# Nanobody replacements against a bacterial DUF1667 domain-containing protein

Target, a bacterial DUF1667 domain-containing protein: MPERDIICIGCPMGCSLNVTVENGEVRSVRGNLCNRGVRYAHDEVTAPKRMVTSLIRVGDQGPPLSVRTDKPIDKALIFPCLDAIRQARVNLPVRRGDVVIERVLGTDVNIIATRDLG

Starting nanobody: QVQLQESGGGLVQAGGSLRLSCTTSGFTSDRVFLSWFRQAPGEEREFVGAINVIRGKLYYADSVKGRFTISRDNAKNTFYLQMNSLKTEDTAVYYCAALVLDPGRYKTQSYWGQGTQVTVSS

This is the structural model for those sequences.
Amino acid sequence: MPERDIICIGCPMGCSLNVTVENGEVRSVRGNLCNRGVRYAHDEVTAPKRMVTSLIRVGDQGPPLSVRTDKPIDKALIFPCLDAIRQARVNLPVRRGDVVIERVLGTDVNIIATRDLG
Amino acid sequence: QVQLQESGGGLVQAGGSLRLSCTTSGFTSDRVFLSWFRQAPGEEREFVGAINVIRGKLYYADSVKGRFTISRDNAKNTFYLQMNSLKTEDTAVYYCAALVLDPGRYKTQSYWGQGTQVTVSS
């Protein structure tokens, strides 16, 4: 119950980590080969984050605009983030890298276009 | 011009209840998410919950599901966070926020209130 197994993605080694958690805090980390594994385990347990990719409808009949977060967003915010993307409006033309939603849901994460459109 | 103001914070005993209010103004569109965040000393700001205004869809962080409820009163331009079964770990400054998704008259960005302190004593 206080232990979790996670795979470290902080480096190419992909260490299998055994993490002991108490009251939402990391008590120990085992199986890491470098300090990145310890930090990764702590962040994953206390504040897991994920990149998000999605599509925004543009106009009634045109192709959708592909978008993504410009850095990982809190895992707890993935679904509200997807909902926000789905509801957002964009004005054409759009260039790859344009910010479509600035600081989504009050975070420091932006939603950016991944292609040109219009 | 978009403004948010929290109220209703205070000192409460563990197991108790408290209702926070966020009065909003300056919106010209329903394309808005209204959110609660909290920040304990020395920690990053943490998502608590949100409502998609148009869809009525509610989102909650796992740490508060079943204990906290978000609701709105459109006539008063106010949304609420009802906090039940409070724990000492709920102690934080609570912020309301609005994400405006219509690029018309407003930037597509979040707006924040000033925060209200909630202290849960054991």

The site combines helical target residues from A76 to Q87 with loops that include A88 to N91 and I101 to G106. The nanobody approaches it with its three binding loops (CDR1, CDR2 and CDR3) and part of its framework. Residues are numbered sequentially along each chain, not by an antibody scheme.

All structures and outcomes here are computed predictions, not measurements. Each round alters the best design so far, called the reference, and is compared with it.

## Round 1: R31->Q + F33->K

Q: How does the binder fare with glutamine and lysine at these CDR1 positions?

A: It comes out far behind in the prediction. In the reference, binder R31 hydrogen-bonds to the backbone of target Q87, and binder F33 rests against target P80, A84, L105 and D83. The variant cannot be placed reliably. A charge on that largely nonpolar patch may be costly, but neither replacement is tested alone.

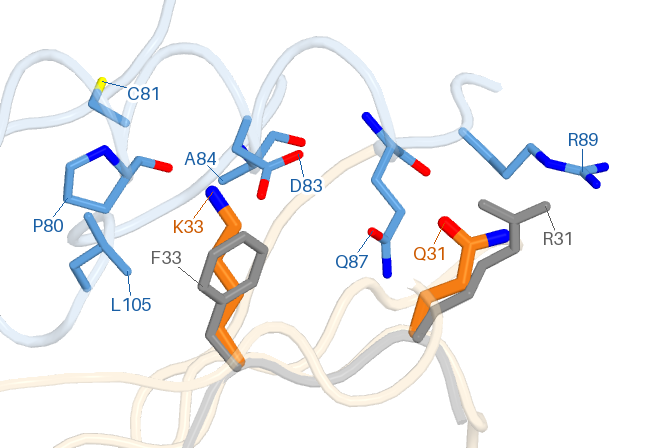
R31->Q + F33->K overlaid on the reference pose near target A84, Q87 and L105, with old side chains gray, new ones orange and target residues blue. Here and below, any dashes link polar atoms that lie close in one sampled model; the text follows the consensus of the predictions, so the two can differ.

## Round 2: Y59->G

Q: What happens when binder Y59, in CDR2, loses its side chain?

A: The replacement is predicted to be strongly deleterious. The tyrosine lies against target F79, P80 and D83 and hydrogen-bonds to that aspartate. Glycine has neither ring nor hydroxyl, which probably explains why no dependable binding arrangement emerges.

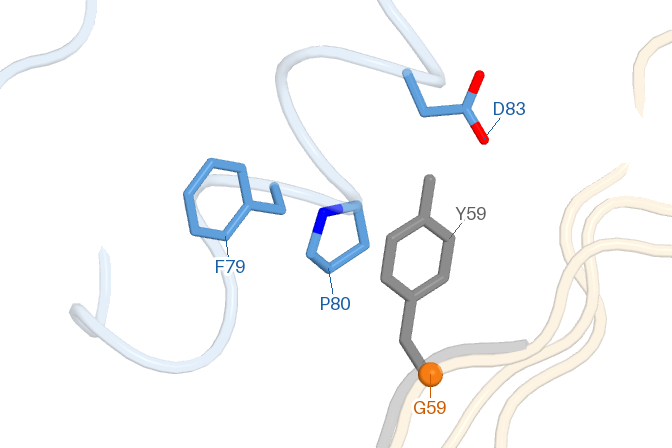
Y59->G overlaid on the reference pose beside target F79, P80 and D83.

## Round 3: Y59->I

Q: What does a branched, nonpolar side chain do at the same position?

A: This variant is much less likely to bind, by the model, and its placement is uncertain. Isoleucine cannot hydrogen-bond to target D83 or present a flat ring to target F79 and P80. Hydrophobicity alone appears insufficient here.

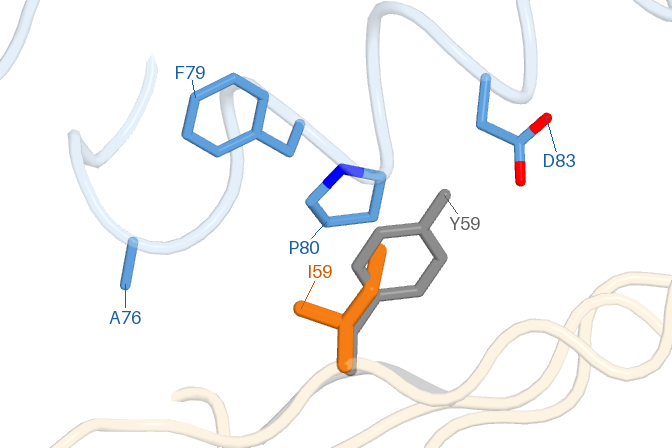
Y59->I overlaid on the reference pose beside target A76, F79, P80 and D83.

## Round 4: L99->F + P103->S

Q: What follows from adding an aromatic ring and removing a proline in CDR3?

A: The pair comes out ahead in the prediction and becomes the reference. Binder L99 touches target V104 and L105, whereas F99 touches target L105 and G106. Binder S103 gives up the proline's contact with target R89. Binder L101 also leaves target I101, and binder S110 loses its hydrogen bonds to the target backbone. The ring may fit the nonpolar loop better, but this round cannot divide the credit.

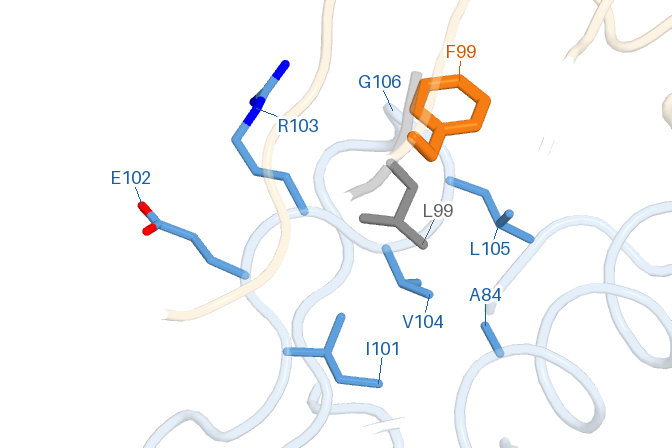
L99->F beside target A84 and the target loop from I101 to G106.

## Round 5: F33->H + R55->D

Q: How do histidine in CDR1 and aspartate in CDR2 affect the design?

A: Together they are predicted to be deleterious. Binder H33 keeps most of the phenylalanine's contacts and hydrogen-bonds to target D83, but loses target P80. At binder position 55, a salt bridge to target D83 gives way to neighboring negative charges. Repulsion is a plausible cause, although the histidine may contribute.

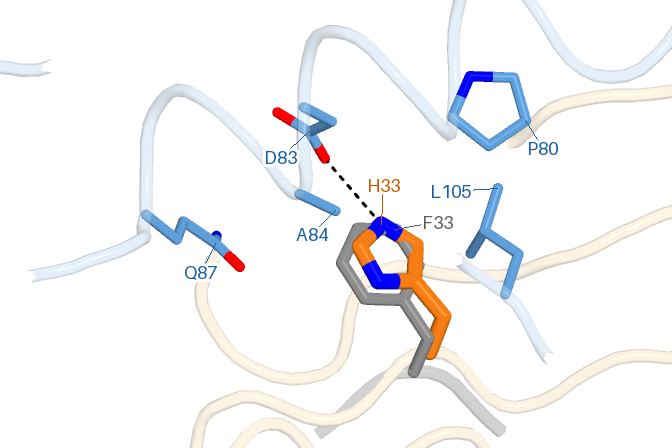
F33->H among target P80, D83, A84, Q87 and L105.

## Round 6: S110->T

Q: What does an extra methyl group do late in CDR3?

A: It makes the design more likely to bind, by the model, and is carried forward. Binder S110 only grazes target G106, while T110 sits against it and hydrogen-bonds to its backbone. Threonine's branching may hold the hydroxyl in a useful orientation. Elsewhere, binder E44 gains a salt bridge with target K49, and binder F99 trades target G106 for V104.

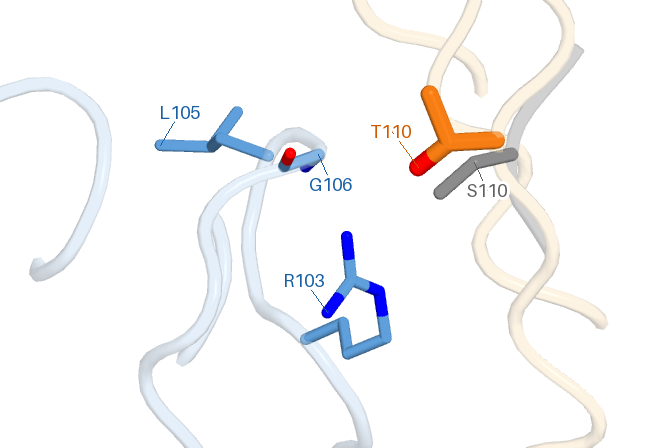
S110->T beside target R103, L105 and G106.

## Round 7: Y106->E

Q: How does the design respond when this CDR3 tyrosine becomes acidic?

A: The replacement is predicted to be neutral, so the reference stands. Binder Y106 leans on target R89, while glutamate finds no lasting partner, despite being opposite in charge to that arginine. The tyrosine's contact seems dispensable in this design.

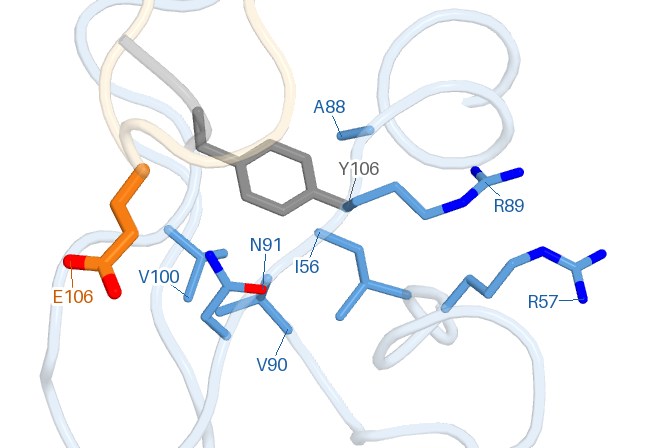
Y106->E near target A88, R89, V90 and N91.

## Round 8: R31->S + F99->R

Q: What comes of removing an arginine from CDR1 and adding one to CDR3?

A: The variant falls far behind in the prediction, with no trustworthy placement. Binder R31 had hydrogen-bonded to the backbone of target Q87, and binder F99 had covered target V104 and L105. Those nonpolar side chains would be poor partners for a charge, but either replacement could be responsible.

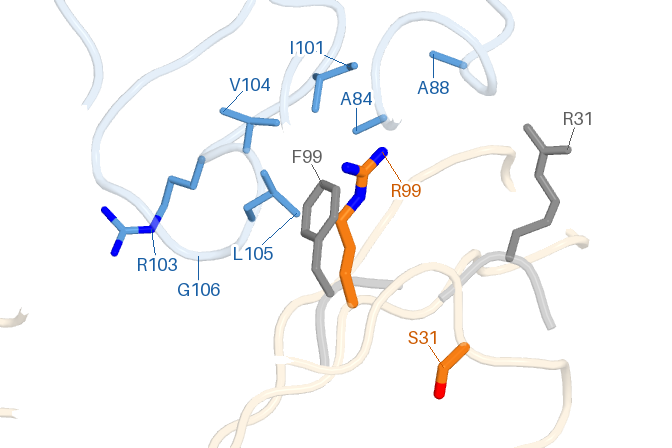
R31->S + F99->R overlaid on the reference pose near target A88, I101, V104 and L105.

## Round 9: T108->S

Q: What is the effect of removing a methyl group from this CDR3 residue?

A: The variant comes out level in the prediction and is not kept. Both side chains hydrogen-bond to the backbone of target E102, so the methyl appears unnecessary. Binder F99 and L101 gain contact with target I101 without evident benefit.

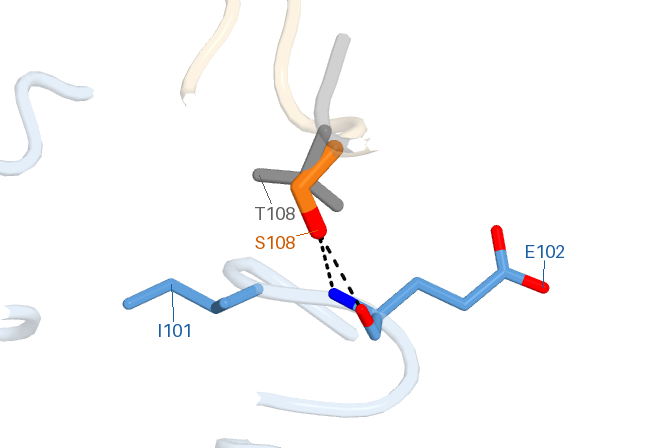
T108->S beside target I101 and E102.

## Round 10: L101->F

Q: How does phenylalanine compare with leucine at this CDR3 position?

A: It is predicted to be beneficial and joins the reference. Binder L101 touches target Q87, whereas F101 spans target A84, Q87 and A88. The small alanines plausibly leave room for a broad ring. Binder Y106 also gains contact with target G59 and a hydrogen bond to target D60, and binder R31 no longer sits near the like-charged target R89. Against these gains, binder F33 loses target P80, and binder T108 loses its bond to target E102.

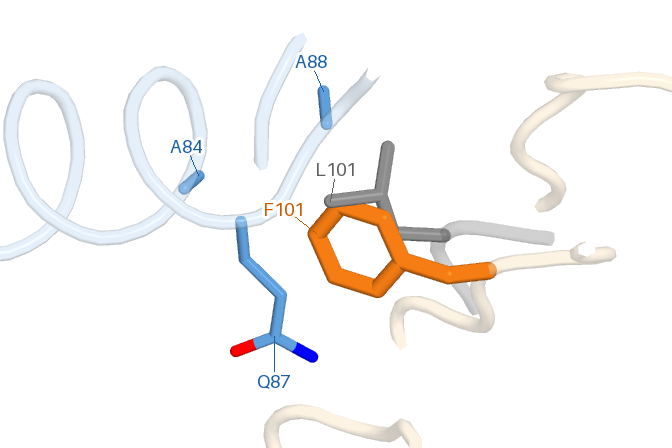
L101->F beside target A84, Q87 and A88.

## Round 11: Y59->N

Q: What does a small polar side chain do in place of this CDR2 tyrosine?

A: Binding becomes far less likely, by the model. Binder N59 still touches target P80, but loses target F79 and D83, including the hydrogen bond. Taken with glycine and isoleucine, this suggests that the position needs tyrosine's combination of ring, reach and hydroxyl.

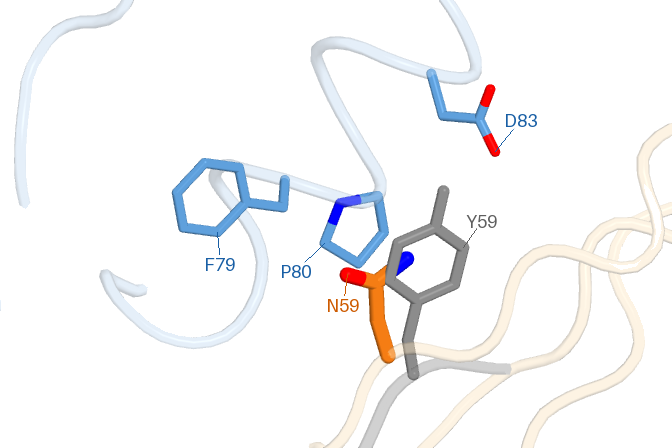
Y59->N beside target F79, P80 and D83.

## Round 12: T108->I

Q: What happens when this CDR3 threonine becomes larger and nonpolar?

A: The design comes out behind in the prediction. Binder T108 only brushes target I101 and E102, while isoleucine settles against target I101. However, binder F33 loses target L105, binder F99 loses target V104, and binder T110 loses its hydrogen bond to target G106. The added bulk may gain local contact by displacing more useful interactions.

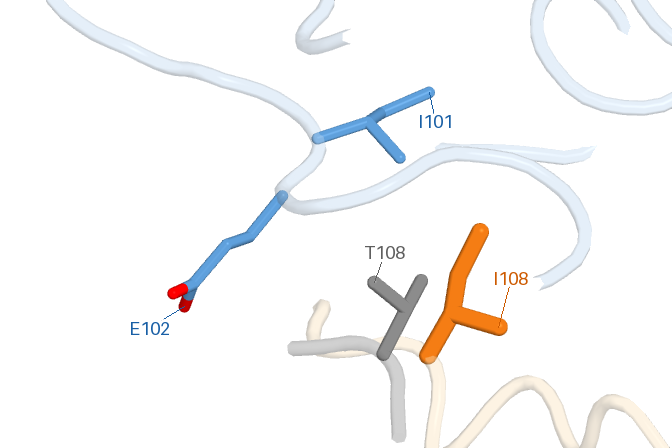
T108->I beside target I101 and E102.

## Round 13: R105->G

Q: How does the binder fare without this CDR3 arginine side chain?

A: It is about as likely to bind, by the model, and the reference is unchanged. Binder R105 has no consistent target partner, whereas glycine forms a backbone-to-backbone hydrogen bond with target R89. Binder Y106 loses its bond to target D60, so gain and loss may cancel.

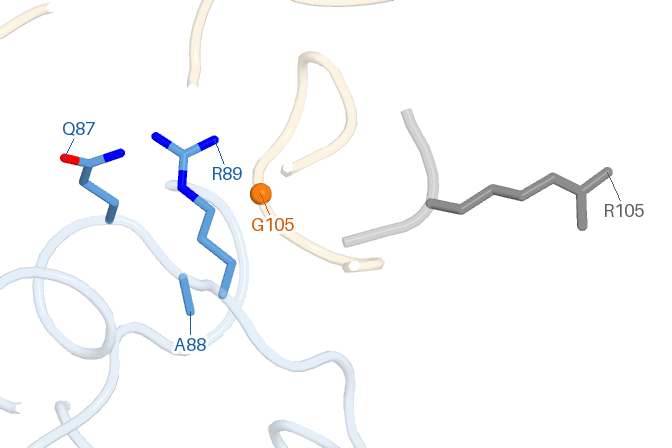
R105->G near target Q87, A88 and R89, with the reference binder overlaid on the variant's pose.

## Round 14: N52->R

Q: What does another positive charge do in CDR2?

A: Its effect is predicted to be neutral, and it is not retained. Binder N52 hydrogen-bonds to target D83 and Q87, while R52 makes a salt bridge with target D83. Binder R55 loses its own bridge to that aspartate, suggesting that one arginine simply takes over from another. Binder R105 gains contacts along target Q87 to R89, while binder R31 loses its hydrogen bond.

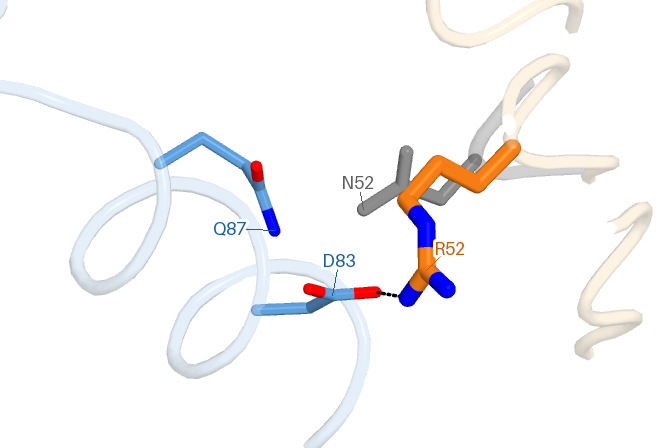
N52->R beside target D83 and Q87.

## Round 15: F99->Y

Q: What follows from adding a hydroxyl to this CDR3 ring?

A: The two designs finish about even in the prediction, so phenylalanine stays. Binder Y99 keeps contact with target V104 and L105, though not target I101. Either aromatic ring seems to suit this loop.

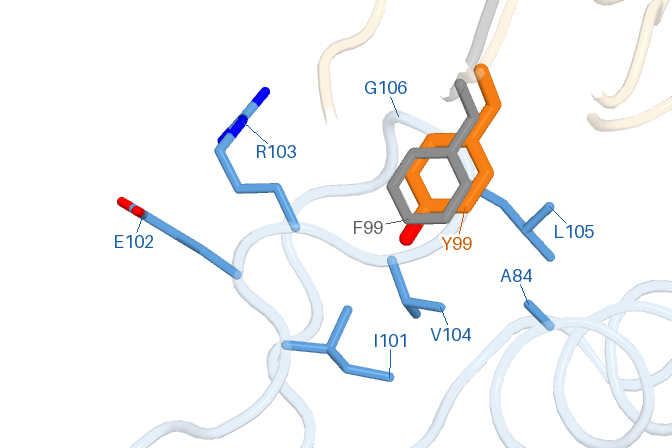
F99->Y beside target I101, V104 and L105.

## Round 16: K57->L + Y59->R

Q: How do leucine and arginine fare together in CDR2?

A: They are predicted to be severely deleterious, and the model yields no convincing complex. Binder K57 had only skimmed target D83, whereas binder Y59 had engaged target F79, P80 and D83. The earlier single replacements make tyrosine's loss the likelier cause, although K57->L is not tested separately.

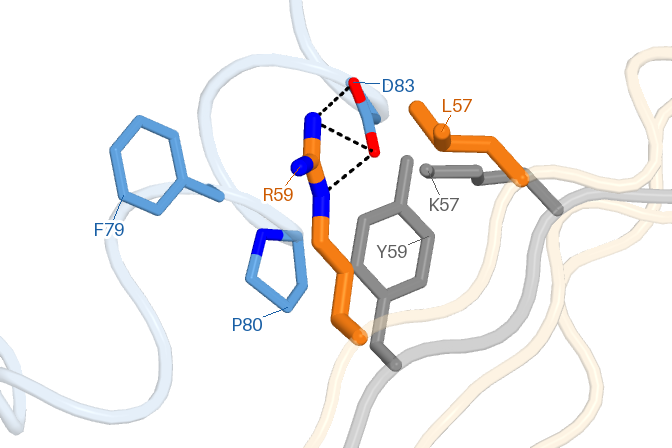
K57->L + Y59->R overlaid on the reference pose near target F79, P80 and D83.

## Round 17: F99->L

Q: What happens when this CDR3 position returns to leucine?

A: The variant lands far behind in the prediction. Both side chains touch target I101, V104 and L105, so their partners alone do not explain the gap. Elsewhere, binder F47 loses target A76, binder Y106 loses target G59 and D60, and binder R31 nears target R89 again, while binder F37 gains target L105 and T107. A ring may seat the whole nanobody better. This isolated reversal supports a contribution from F99 in round 4.

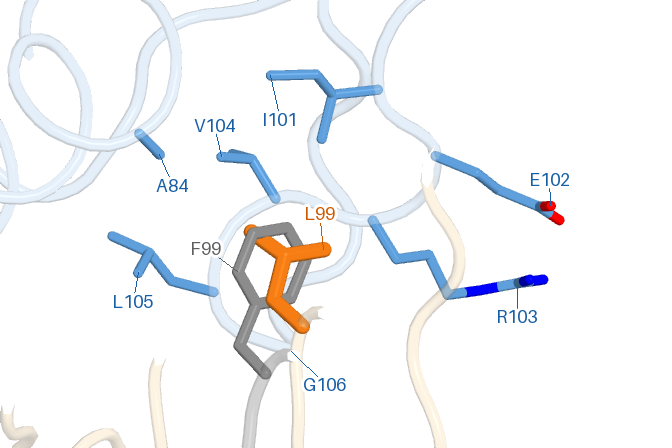
F99->L beside target I101, V104 and L105.

## The overall best design

The reference from round 10 ranks highest. It carries L99->F + L101->F + P103->S + S110->T, comes out far ahead of the start in the prediction, and has a confidently modelled interface.

Final nanobody: QVQLQESGGGLVQAGGSLRLSCTTSGFTSDRVFLSWFRQAPGEEREFVGAINVIRGKLYYADSVKGRFTISRDNAKNTFYLQMNSLKTEDTAVYYCAAFVFDSGRYKTQTYWGQGTQVTVSS

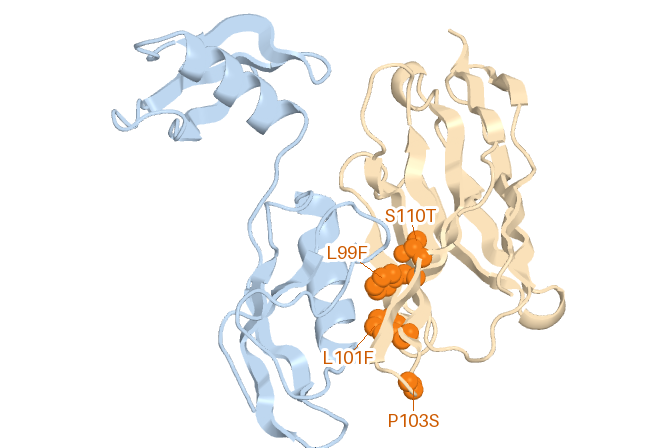
The final complex, with the target pale blue, the binder pale orange and side chains that differ from the start as orange spheres.

## What this target wants from a binder

The predictions favor aromatic side chains over the target's nonpolar patches. Binder position 59 prefers tyrosine, covering target F79 and P80 while hydrogen-bonding to target D83. Binder position 99 prefers phenylalanine or tyrosine against target V104 and L105, and position 101 prefers phenylalanine to leucine over target A84, Q87 and A88. At binder position 110, threonine is favored over serine for engaging the backbone of target G106.

The favored design also surrounds target D83 with hydrogen-bond donors and positive charge from binder N52 and R55, with binder F33 alongside and binder R31 bonded to target Q87. Evidence for R31, F33 and R55 is less direct, because each changes only in a pair. Binder positions 52, 105 and 106 tolerate the replacements tried, and position 108 accepts serine or threonine.

The predictions argue against replacing binder Y59, or placing leucine at 99 or isoleucine at 108. More tentatively, they disfavor positive charge at binder positions 33 and 99 and negative charge facing target D83.